Recognition of a Streptomyces arabinopyranosidase by a helical minibinder

The surface covered by the binder is a stretch of strands and adjoining loops on exo-alpha-(1->6)-L-arabinopyranosidase from Streptomyces griseochromogenes. It mixes nonpolar side chains with charged ones and exposed backbone. The 68-residue minibinder meets it with two helices joined by a loop. All structures and binding changes described here are computed predictions, not experimental observations.

Target sequence, possibly one domain of the enzyme: MSYDRKRARADADDYIDMPSTPLYEFGAGRGYTTFRYDRVRLTRDSIGIDGTTRVLVDITNTGRRAGTEVVQLYVTDNQASVSLPYIRLRGVRKVRAEPGERVTVGFGITAGRDLTLVDERLRTVVEPGTFEIKIGSSSARIHLGATLTVT

Starting binder: GKEEEVKALSRLYRELNEFVMQVFLEIDDSSEGGNGKSQPRLQDFFLEISRIIDAAYQVALKEIKKRR

A model of the two together, with the target as the first chain:
């Protein structure tokens, strides 16, 4: 039955064919409540090429129903010597919160694991520089950010 | 041309990341013990796959640029 195919296809195709819809979005979900991303902080904002840090994120359920949010951490390398995806997934946490509840979510970041690139000789390396830690509800819906320096 | 190959690669990258995310969330839901938190070992496994996808993307992009 293809009656409302135009309307149904337009609704279903908004993320595929619409020029204003990001073709590269992933991680989008649907919930029955709303979350506010309150703040992000790093336990260390400067680490060595073999160092680690933690990313702490506070979110609040601002709706009237309990719900689950998929909190996602992405990284952008500001000084990559090679072409990289603008955004790379490096953390995922499911968080349940009651109405009005604020929850703190933590992510570990290890430079030698999470901040690597493949260089011109096909070696996996960490390059010193700055990285943007991006916290969002999808790859296109970023709510908070912090800068991590690698020395 | 190279532009079309890069666009195809970018689309594949998005689709692979979406697939990994969906599988992780589906498995996590079915194995959830009732506390609503993600399992650490499962999360580490899927993030390792994500890092492999990133590396493959980098290599493929380099090969596209190297030709012609």
């Amino acid at each position: 039955m293809s009656y409302d195919r135009k309307r149904a296809r337009a609704d279903a195709d908004d993320y595929i064919d619409m020029p204003s819809t990001p073709l590269y979005e992933f991680g989008a979900g649907r919930g029955y409540t709303t979350f506010r991303y309150d703040r992000v902080r790093l336990t260390r904002d400067s680490i060595g090429i073999d160092g680690t840090t933690r990313v702490l994120v506070d979110i609040t359920n601002t709706g009237r129903r309990a719900g689950t949010e998929v909190v996602q951490l992405y990284v952008t390398d500001n000084q990559a010597s090679v072409s990289l995806p603008y955004i790379r997934l490096r953390g995922v946490r499911k968080v349940r919160a009651e109405p009005g509840e604020r929850v703190t979510v933590g992510f570990g970041i290890t430079a030698g694991r999470d901040l690597t690139l493949v260089d011109e000789r096909l070696r996996t390396v960490v390059e010193p520089g700055t990285f943007e830690i991006k916290i969002g509800s999808s790859s296109a819906r970023i709510h908070l950010g912090a800068t991590l320096t690698v020395t | 041309g190279k532009e079309e190959e890069v666009k195809a690669l970018s689309r594949l990258y998005r689709e692979l990341n979406e697939f990994v995310m969906q599988v992780f969330l589906e498995i996590d839901d079915s194995s959830e013990g009732g506390n609503g938190k993600s399992q650490p070992r499962l999360q580490d496994f899927f993030l390792e796959i994500s890092r492999i996808i990133d590396a493959a993307y980098q290599v493929a992009l380099k090969e596209i640029k190297k030709r012609r």

At the outset, the binder's first helix runs past the target's Pro85, Phe26, Val92 and Lys94, and its second lies along Arg90, Arg88 and Val118. Each candidate is made from the baseline, the best design so far, and compared with it.

1. The predicted affinity conferred by N17T trails that of the baseline. Asn17, in the binder's first helix, rests against the target's Phe26, whereas threonine finds no lasting partner. Binder Leu61 also leaves target Ser83. Threonine branches close to the backbone and may lack the reach to meet the aromatic ring. Asn17 stays.

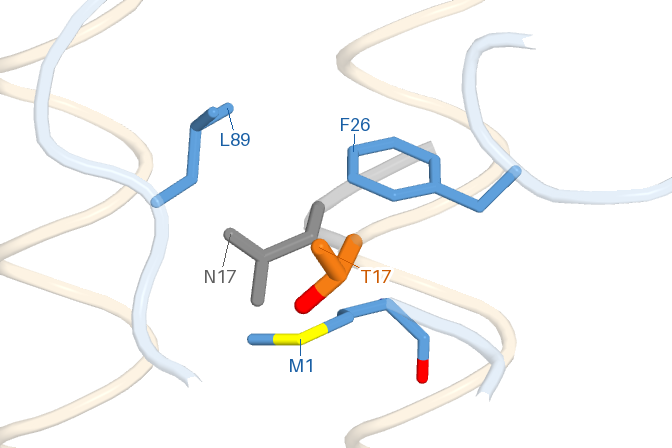
N17T near target Phe26 and Leu89, with the old side chain in gray, the new one in orange and target residues in blue. Throughout, dashed lines are the polar contacts of just the one model drawn; the text goes by what most predictions agree on, which may be fewer bonds.

2. E18L in the binder, compared with the baseline, produces looser predicted binding. Glu18, in the first helix, lies against target Phe26 and hydrogen-bonds to the backbone of Gly27. Leucine meets target Tyr24 instead. Its side chain cannot form a hydrogen bond, and the new nonpolar contact apparently does not make up the difference. The change is dropped.

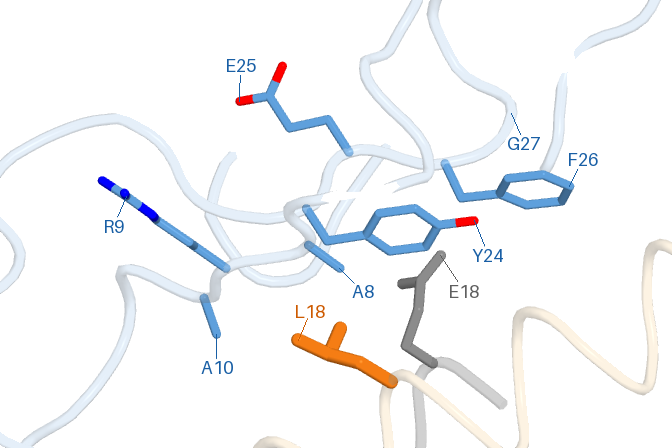
E18L beside target Tyr24, Phe26 and Gly27.

3. For the variant with Y13R and L61V, the predicted affinity improves. In the first helix, Arg13 keeps the tyrosine's contact with target Pro85 and adds a hydrogen bond to the backbone of Ile87. In the second, the shorter Val61 only grazes target Ser83, which leucine had lain against. The binder shifts, and its Glu18 leaves target Phe26. The new hydrogen bond is a plausible source of the gain, but the two changes are not tested apart. Both enter the baseline.

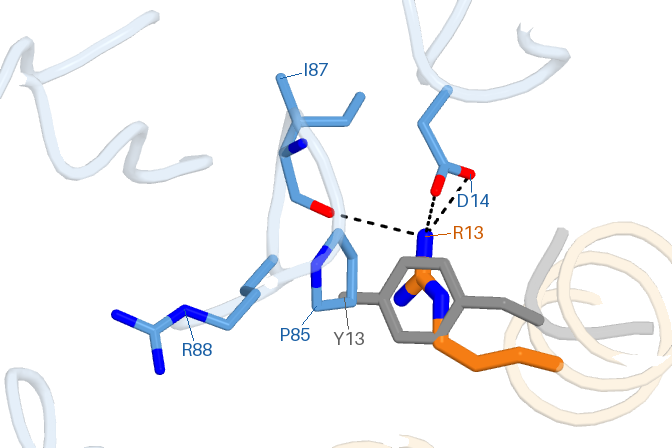
Y13R beside target Pro85, Ile87 and Arg88.

4. The predicted affinity conferred by L25E with A55F roughly equals that of the baseline. Leu25, in the first helix, covers target Val70 and Lys94; glutamate gives up that packing, leaving a backbone hydrogen bond with Lys94. In the second helix, Phe55 settles against target Val118, which alanine scarcely reaches. The binder moves and picks up contacts with target Val92, Arg93 and Lys94. Gains and losses may cancel, and neither change is kept.

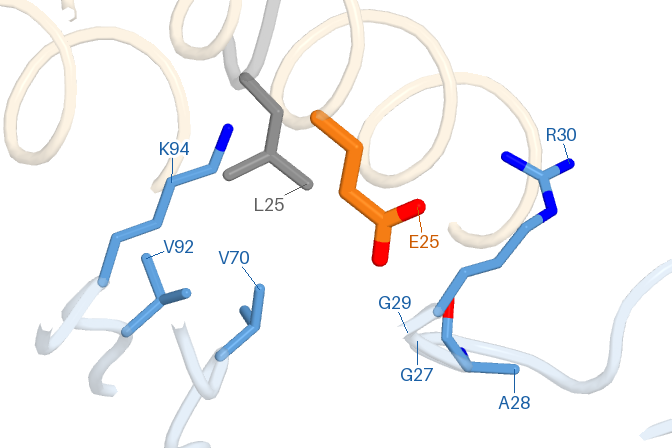
L25E near target Val70, Val92 and Lys94.

5. M21L in the binder produces tighter predicted binding than the baseline shows. Met21, in the first helix, touches target Gln72, Leu89 and Val92, while leucine retains only Val92. The contacts therefore do not explain the gain. Leucine suits a helix and has less flexibility to lose on binding, which may help. Leu21 is carried forward.

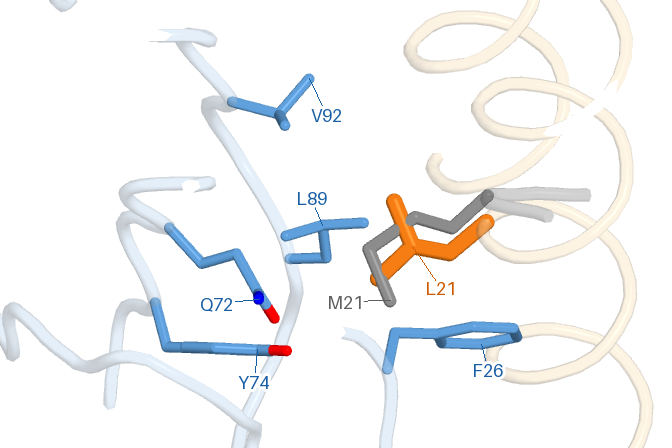
M21L among target Phe26, Gln72, Leu89 and Val92.

6. For the variant with L21V and K62H, the predicted affinity holds about steady. Val21 trades target Val92 for Phe26. Near the end of the second helix, Lys62 lies against target Val118 and Asp119, hydrogen-bonds to the Val118 backbone and forms a salt bridge with Glu120. Histidine loses the salt bridge, but spreads onto Val82, Glu120 and Leu122 and bonds to the backbones of both Val118 and Asp119. The broader contact brings no net benefit in this pairing, so the baseline stands.

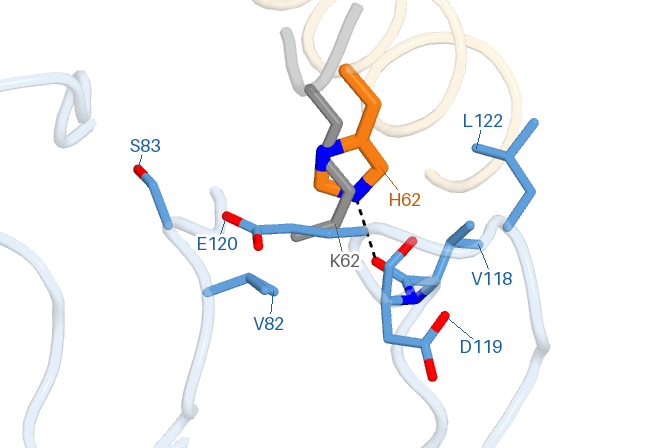
K62H beside target Val82, Val118, Asp119, Glu120 and Leu122.

7. The predicted affinity conferred by L47P falls far below that of the baseline. Leu47, in the second helix, lies across target Leu89, Arg90 and Gly91; proline no longer reaches Leu89. The binder shifts, gaining a salt bridge from its Asp44 to target Arg93 but losing the bond from its Arg13 to target Ile87. Proline lacks the amide hydrogen that a helix needs, so distortion probably compounds the lost packing. Leu47 stays.

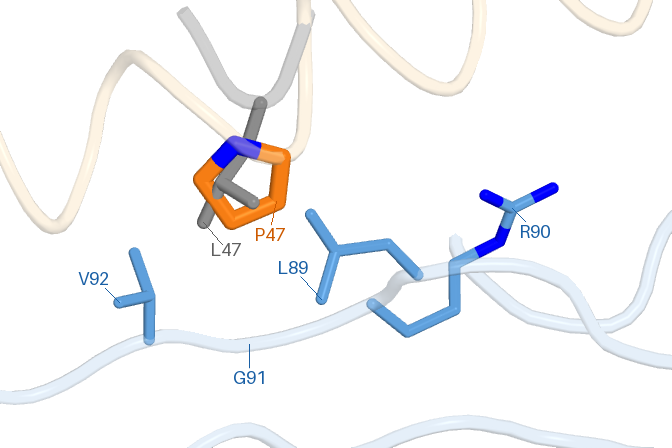
L47P against target Leu89, Arg90, Gly91 and Val92.

8. K7R in the binder, compared with the baseline, produces essentially equivalent predicted binding. Neither lysine nor arginine makes lasting contact with the target from this early position in the first helix. A swap that preserves charge outside the interface would be expected to matter little. It is not adopted.

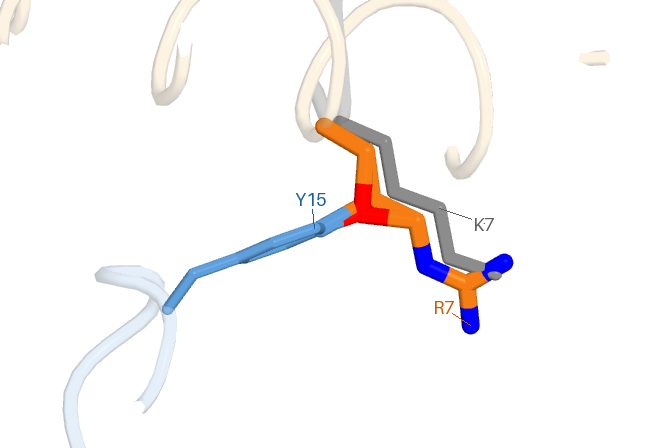
K7R with target Tyr15.

9. For the D54W variant, the predicted affinity declines steeply. Asp54, in the second helix, sits against target Pro85 and Arg88 and forms a salt bridge with Arg90. Tryptophan contacts Tyr86 and Arg88 but cannot pair with a charge in that way. The binder is displaced, and its Arg13 loses target Pro85. A small acid appears to suit this arginine-flanked spot much better than a bulky ring, and Asp54 remains.

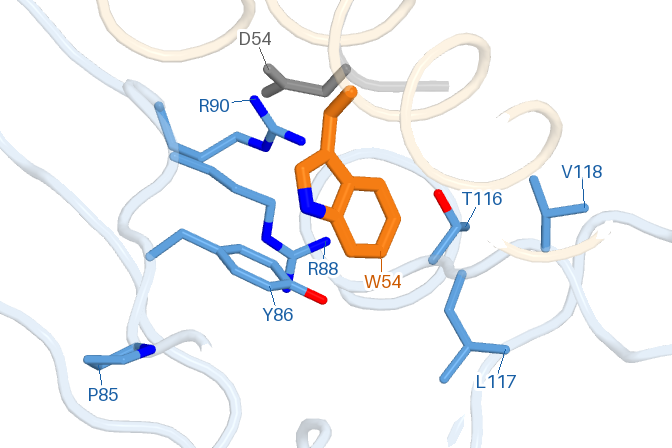
D54W among target Pro85, Tyr86, Arg88 and Arg90.

10. The predicted affinity conferred by Q58K trails that of the baseline by a wide margin. Gln58, in the second helix, fits against target Leu84, Pro85 and Val118 and hydrogen-bonds to the Val118 backbone. Lysine still touches Val118 but turns toward Val82 and Ser83, and the bond disappears. Binder Lys62 also loses its packing against target Val118 and Asp119. A neutral amide likely serves this largely nonpolar site better than a positive charge. Gln58 stays.

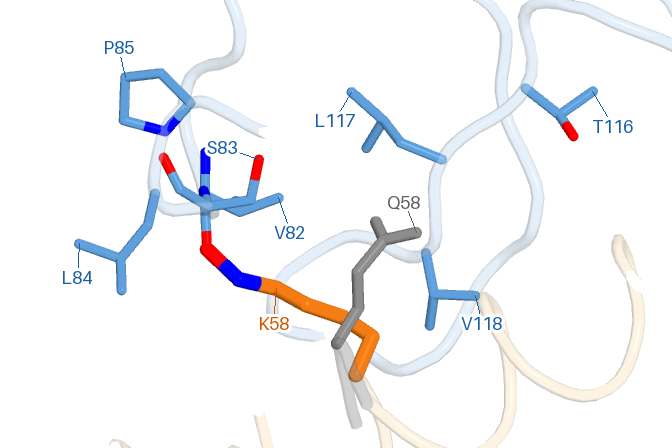
Q58K near target Val82, Ser83, Leu84, Pro85 and Val118.

11. K62H on its own, compared with the baseline, produces tighter predicted binding. As in candidate 6, histidine surrenders the salt bridge with target Glu120, nestles among Val82, Val118, Asp119, Glu120 and Leu122, and adds a hydrogen bond to the Asp119 backbone. With a shift of the binder, its Gln58 reaches target Leu117 and its Val59 reaches Leu122. A compact ring that both packs and hydrogen-bonds seems worth more here than the charge pair. The comparison also implies that L21V offsets this benefit in candidate 6. His62 joins the baseline.

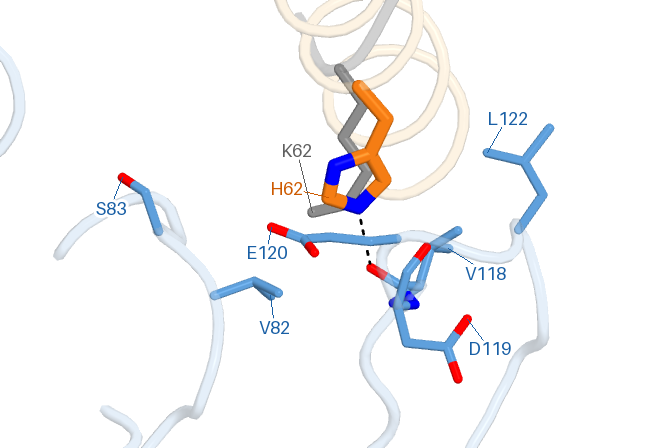
K62H with target Val82, Val118, Asp119, Glu120 and Leu122.

12. For the variant with E18M and L25I, the predicted affinity declines. Binder Glu18 by now only brushes target Leu23, and methionine adds contact with Tyr24 and Phe26. Ile25 keeps target Val70 but exchanges Tyr24 and Lys94 for Arg30. The binder shifts, loosening its second helix: Val59 leaves target Leu122, and His62 loses target Val82 and its bond to Val118. These distant losses may outweigh the local gains, though neither change can be singled out. Both are dropped.

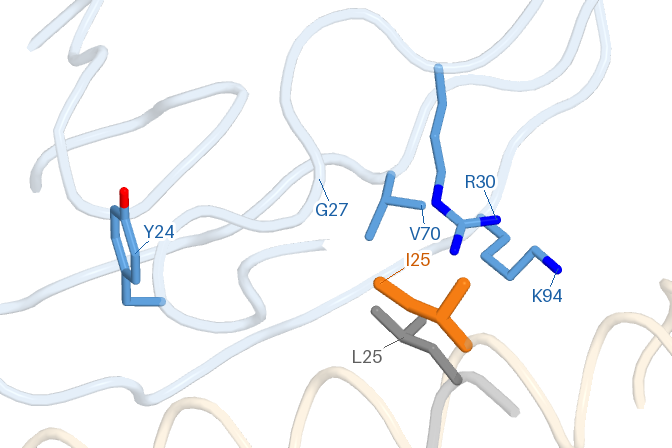
L25I among target Tyr24, Arg30, Val70 and Lys94.

13. The predicted affinity conferred by R51F is far lower than that of the baseline. Arg51, in the second helix, lies against target Arg90 and Arg113 and forms a salt bridge with Asp114. Phenylalanine keeps the packing and removes the like charge next to Arg113, but forfeits the salt bridge. As the binder moves, its Ser38 and His62 lose their bonds to the backbones of target Lys94 and Val118, respectively. The pairing with Asp114 appears to outweigh any repulsion, and Arg51 remains.

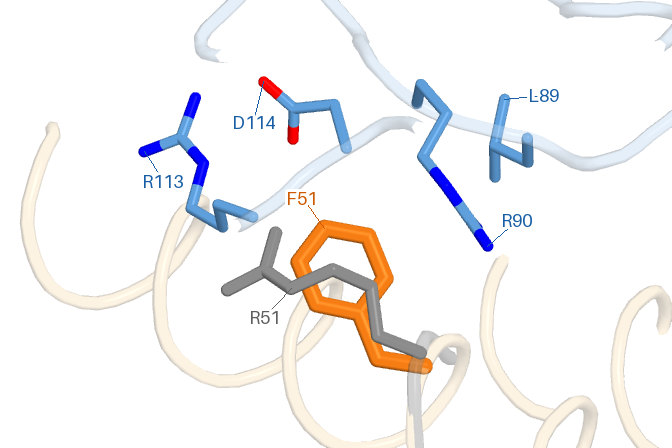
R51F beside target Arg90, Arg113 and Asp114.

14. K7Y in the binder produces predicted binding about equivalent to the baseline's. Tyrosine reaches target Ala10, where lysine has no partner, and binder Leu21 and Gln43 gain contacts with target Phe26 and Val92, respectively. A touch at the rim of the interface seems to add little. Lys7 stays.

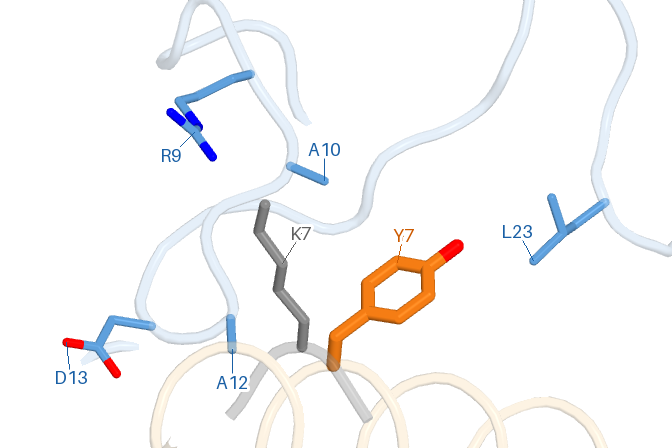
K7Y near target Arg9, Ala10 and Asp13.

15. For the variant with G36K and Q58Y, the predicted affinity declines sharply. Gly36, in the binder's loop, shares a backbone-to-backbone hydrogen bond with target Val95; lysine makes no lasting contact. Tyr58 meets only target Val82, abandoning Leu84, Leu117 and Val118, including the backbone bond. The binder shifts and its His62 also detaches from target Val118, while new hydrogen bonds form to target Arg93 and Ser83. The loss at position 58 echoes candidate 10, but either change could contribute. Neither is kept.

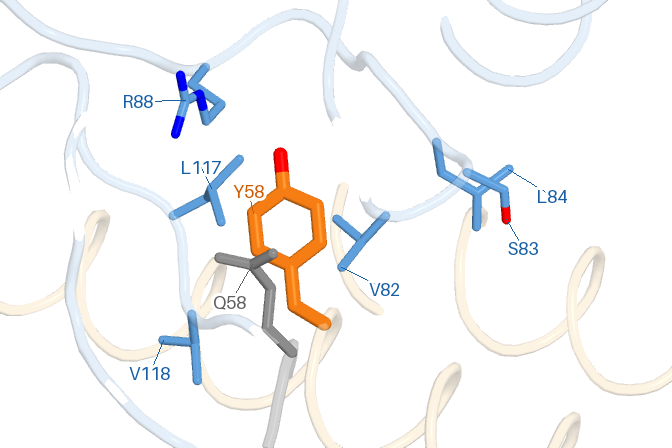
Q58Y among target Val82, Leu84, Leu117 and Val118.

16. The predicted affinity conferred by G36A approximately equals that of the baseline. The loop's backbone bond with target Val95 is lost, alanine just skims target Lys94, and the binder shifts. That bond thus seems dispensable, which points toward Q58Y as the larger problem in candidate 15, although lysine may disturb the loop more than alanine does. Gly36 stays.

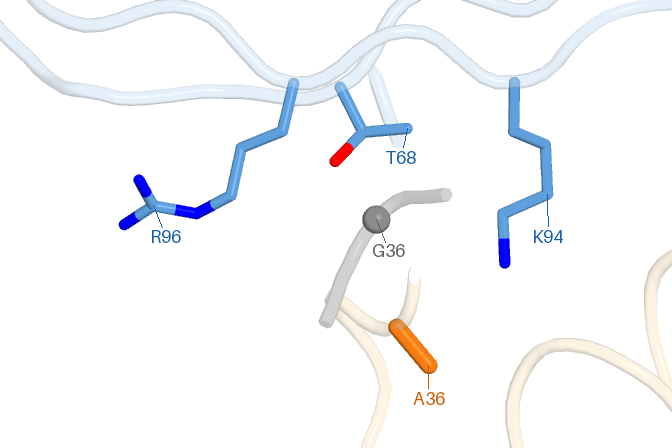
G36A near target Thr68, Lys94 and Arg96.

17. R13I with Q43L, compared with the baseline, produces looser predicted binding. Ile13 loses both arginine's contact with target Pro85 and its bond to the Ile87 backbone. Position 43, in the second helix, hardly engages the target as either glutamine or leucine. The binder shifts, and its Phe46 gains contact with target Leu89 and Val92 while its Phe24 loses Val92. The loss at position 13 is the likelier cause, though it is not isolated. Both changes are dropped.

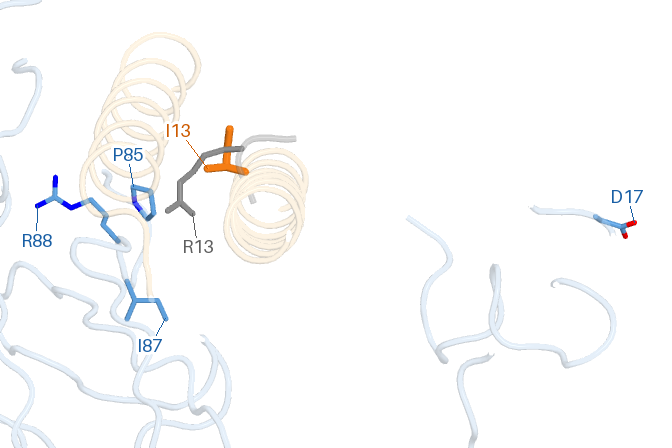
R13I beside target Pro85, Ile87 and Arg88.

The best design overall is candidate 11, which carries Y13R, M21L, L61V and K62H. Its predicted binding is far stronger than the starting binder's, and its interface is modelled with confidence.

Final binder: GKEEEVKALSRLRRELNEFVLQVFLEIDDSSEGGNGKSQPRLQDFFLEISRIIDAAYQVAVHEIKKRR

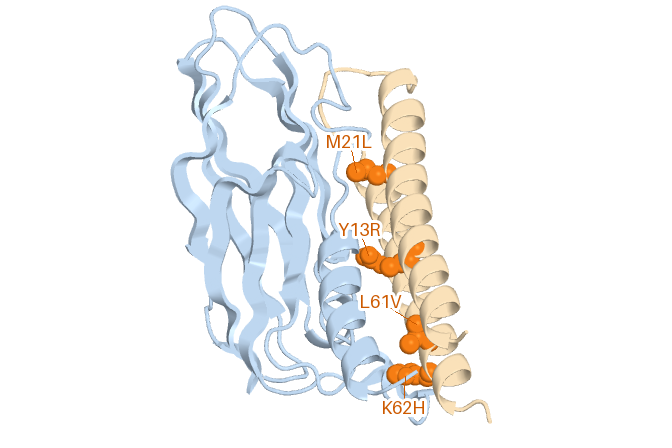
The final complex, with the target in pale blue, the binder in pale orange and side chains that differ from the start as orange spheres.

The predictions favor a binder anchored by its second helix. They call for nonpolar Leu47 across target Leu89 to Val92, basic Arg51 opposite target Asp114, and small, acidic Asp54 opposite target Arg90. Farther along, they favor side chains that combine packing with hydrogen bonds to the target's backbone: neutral Gln58 at Val118, and the His62 ring at Val118 and Asp119.

On the first helix, the predictions prefer leucine to methionine or valine at position 21, and the best design has Arg13 reaching the backbone of target Ile87. It also retains Phe24 on target Val92, Leu25 on target Val70, and Asp28 and Asp29 paired with target Lys94, though none of these is tested alone. Position 7 tolerates the changes tried, and position 36 accepts alanine. The predictions disfavor proline at 47, aromatic rings in place of the charges at 51 and 54, lysine and probably tyrosine at 58, threonine at 17 and leucine at 18. On this surface, nonpolar contact gained at the expense of a well-placed polar interaction is generally predicted to be a poor trade.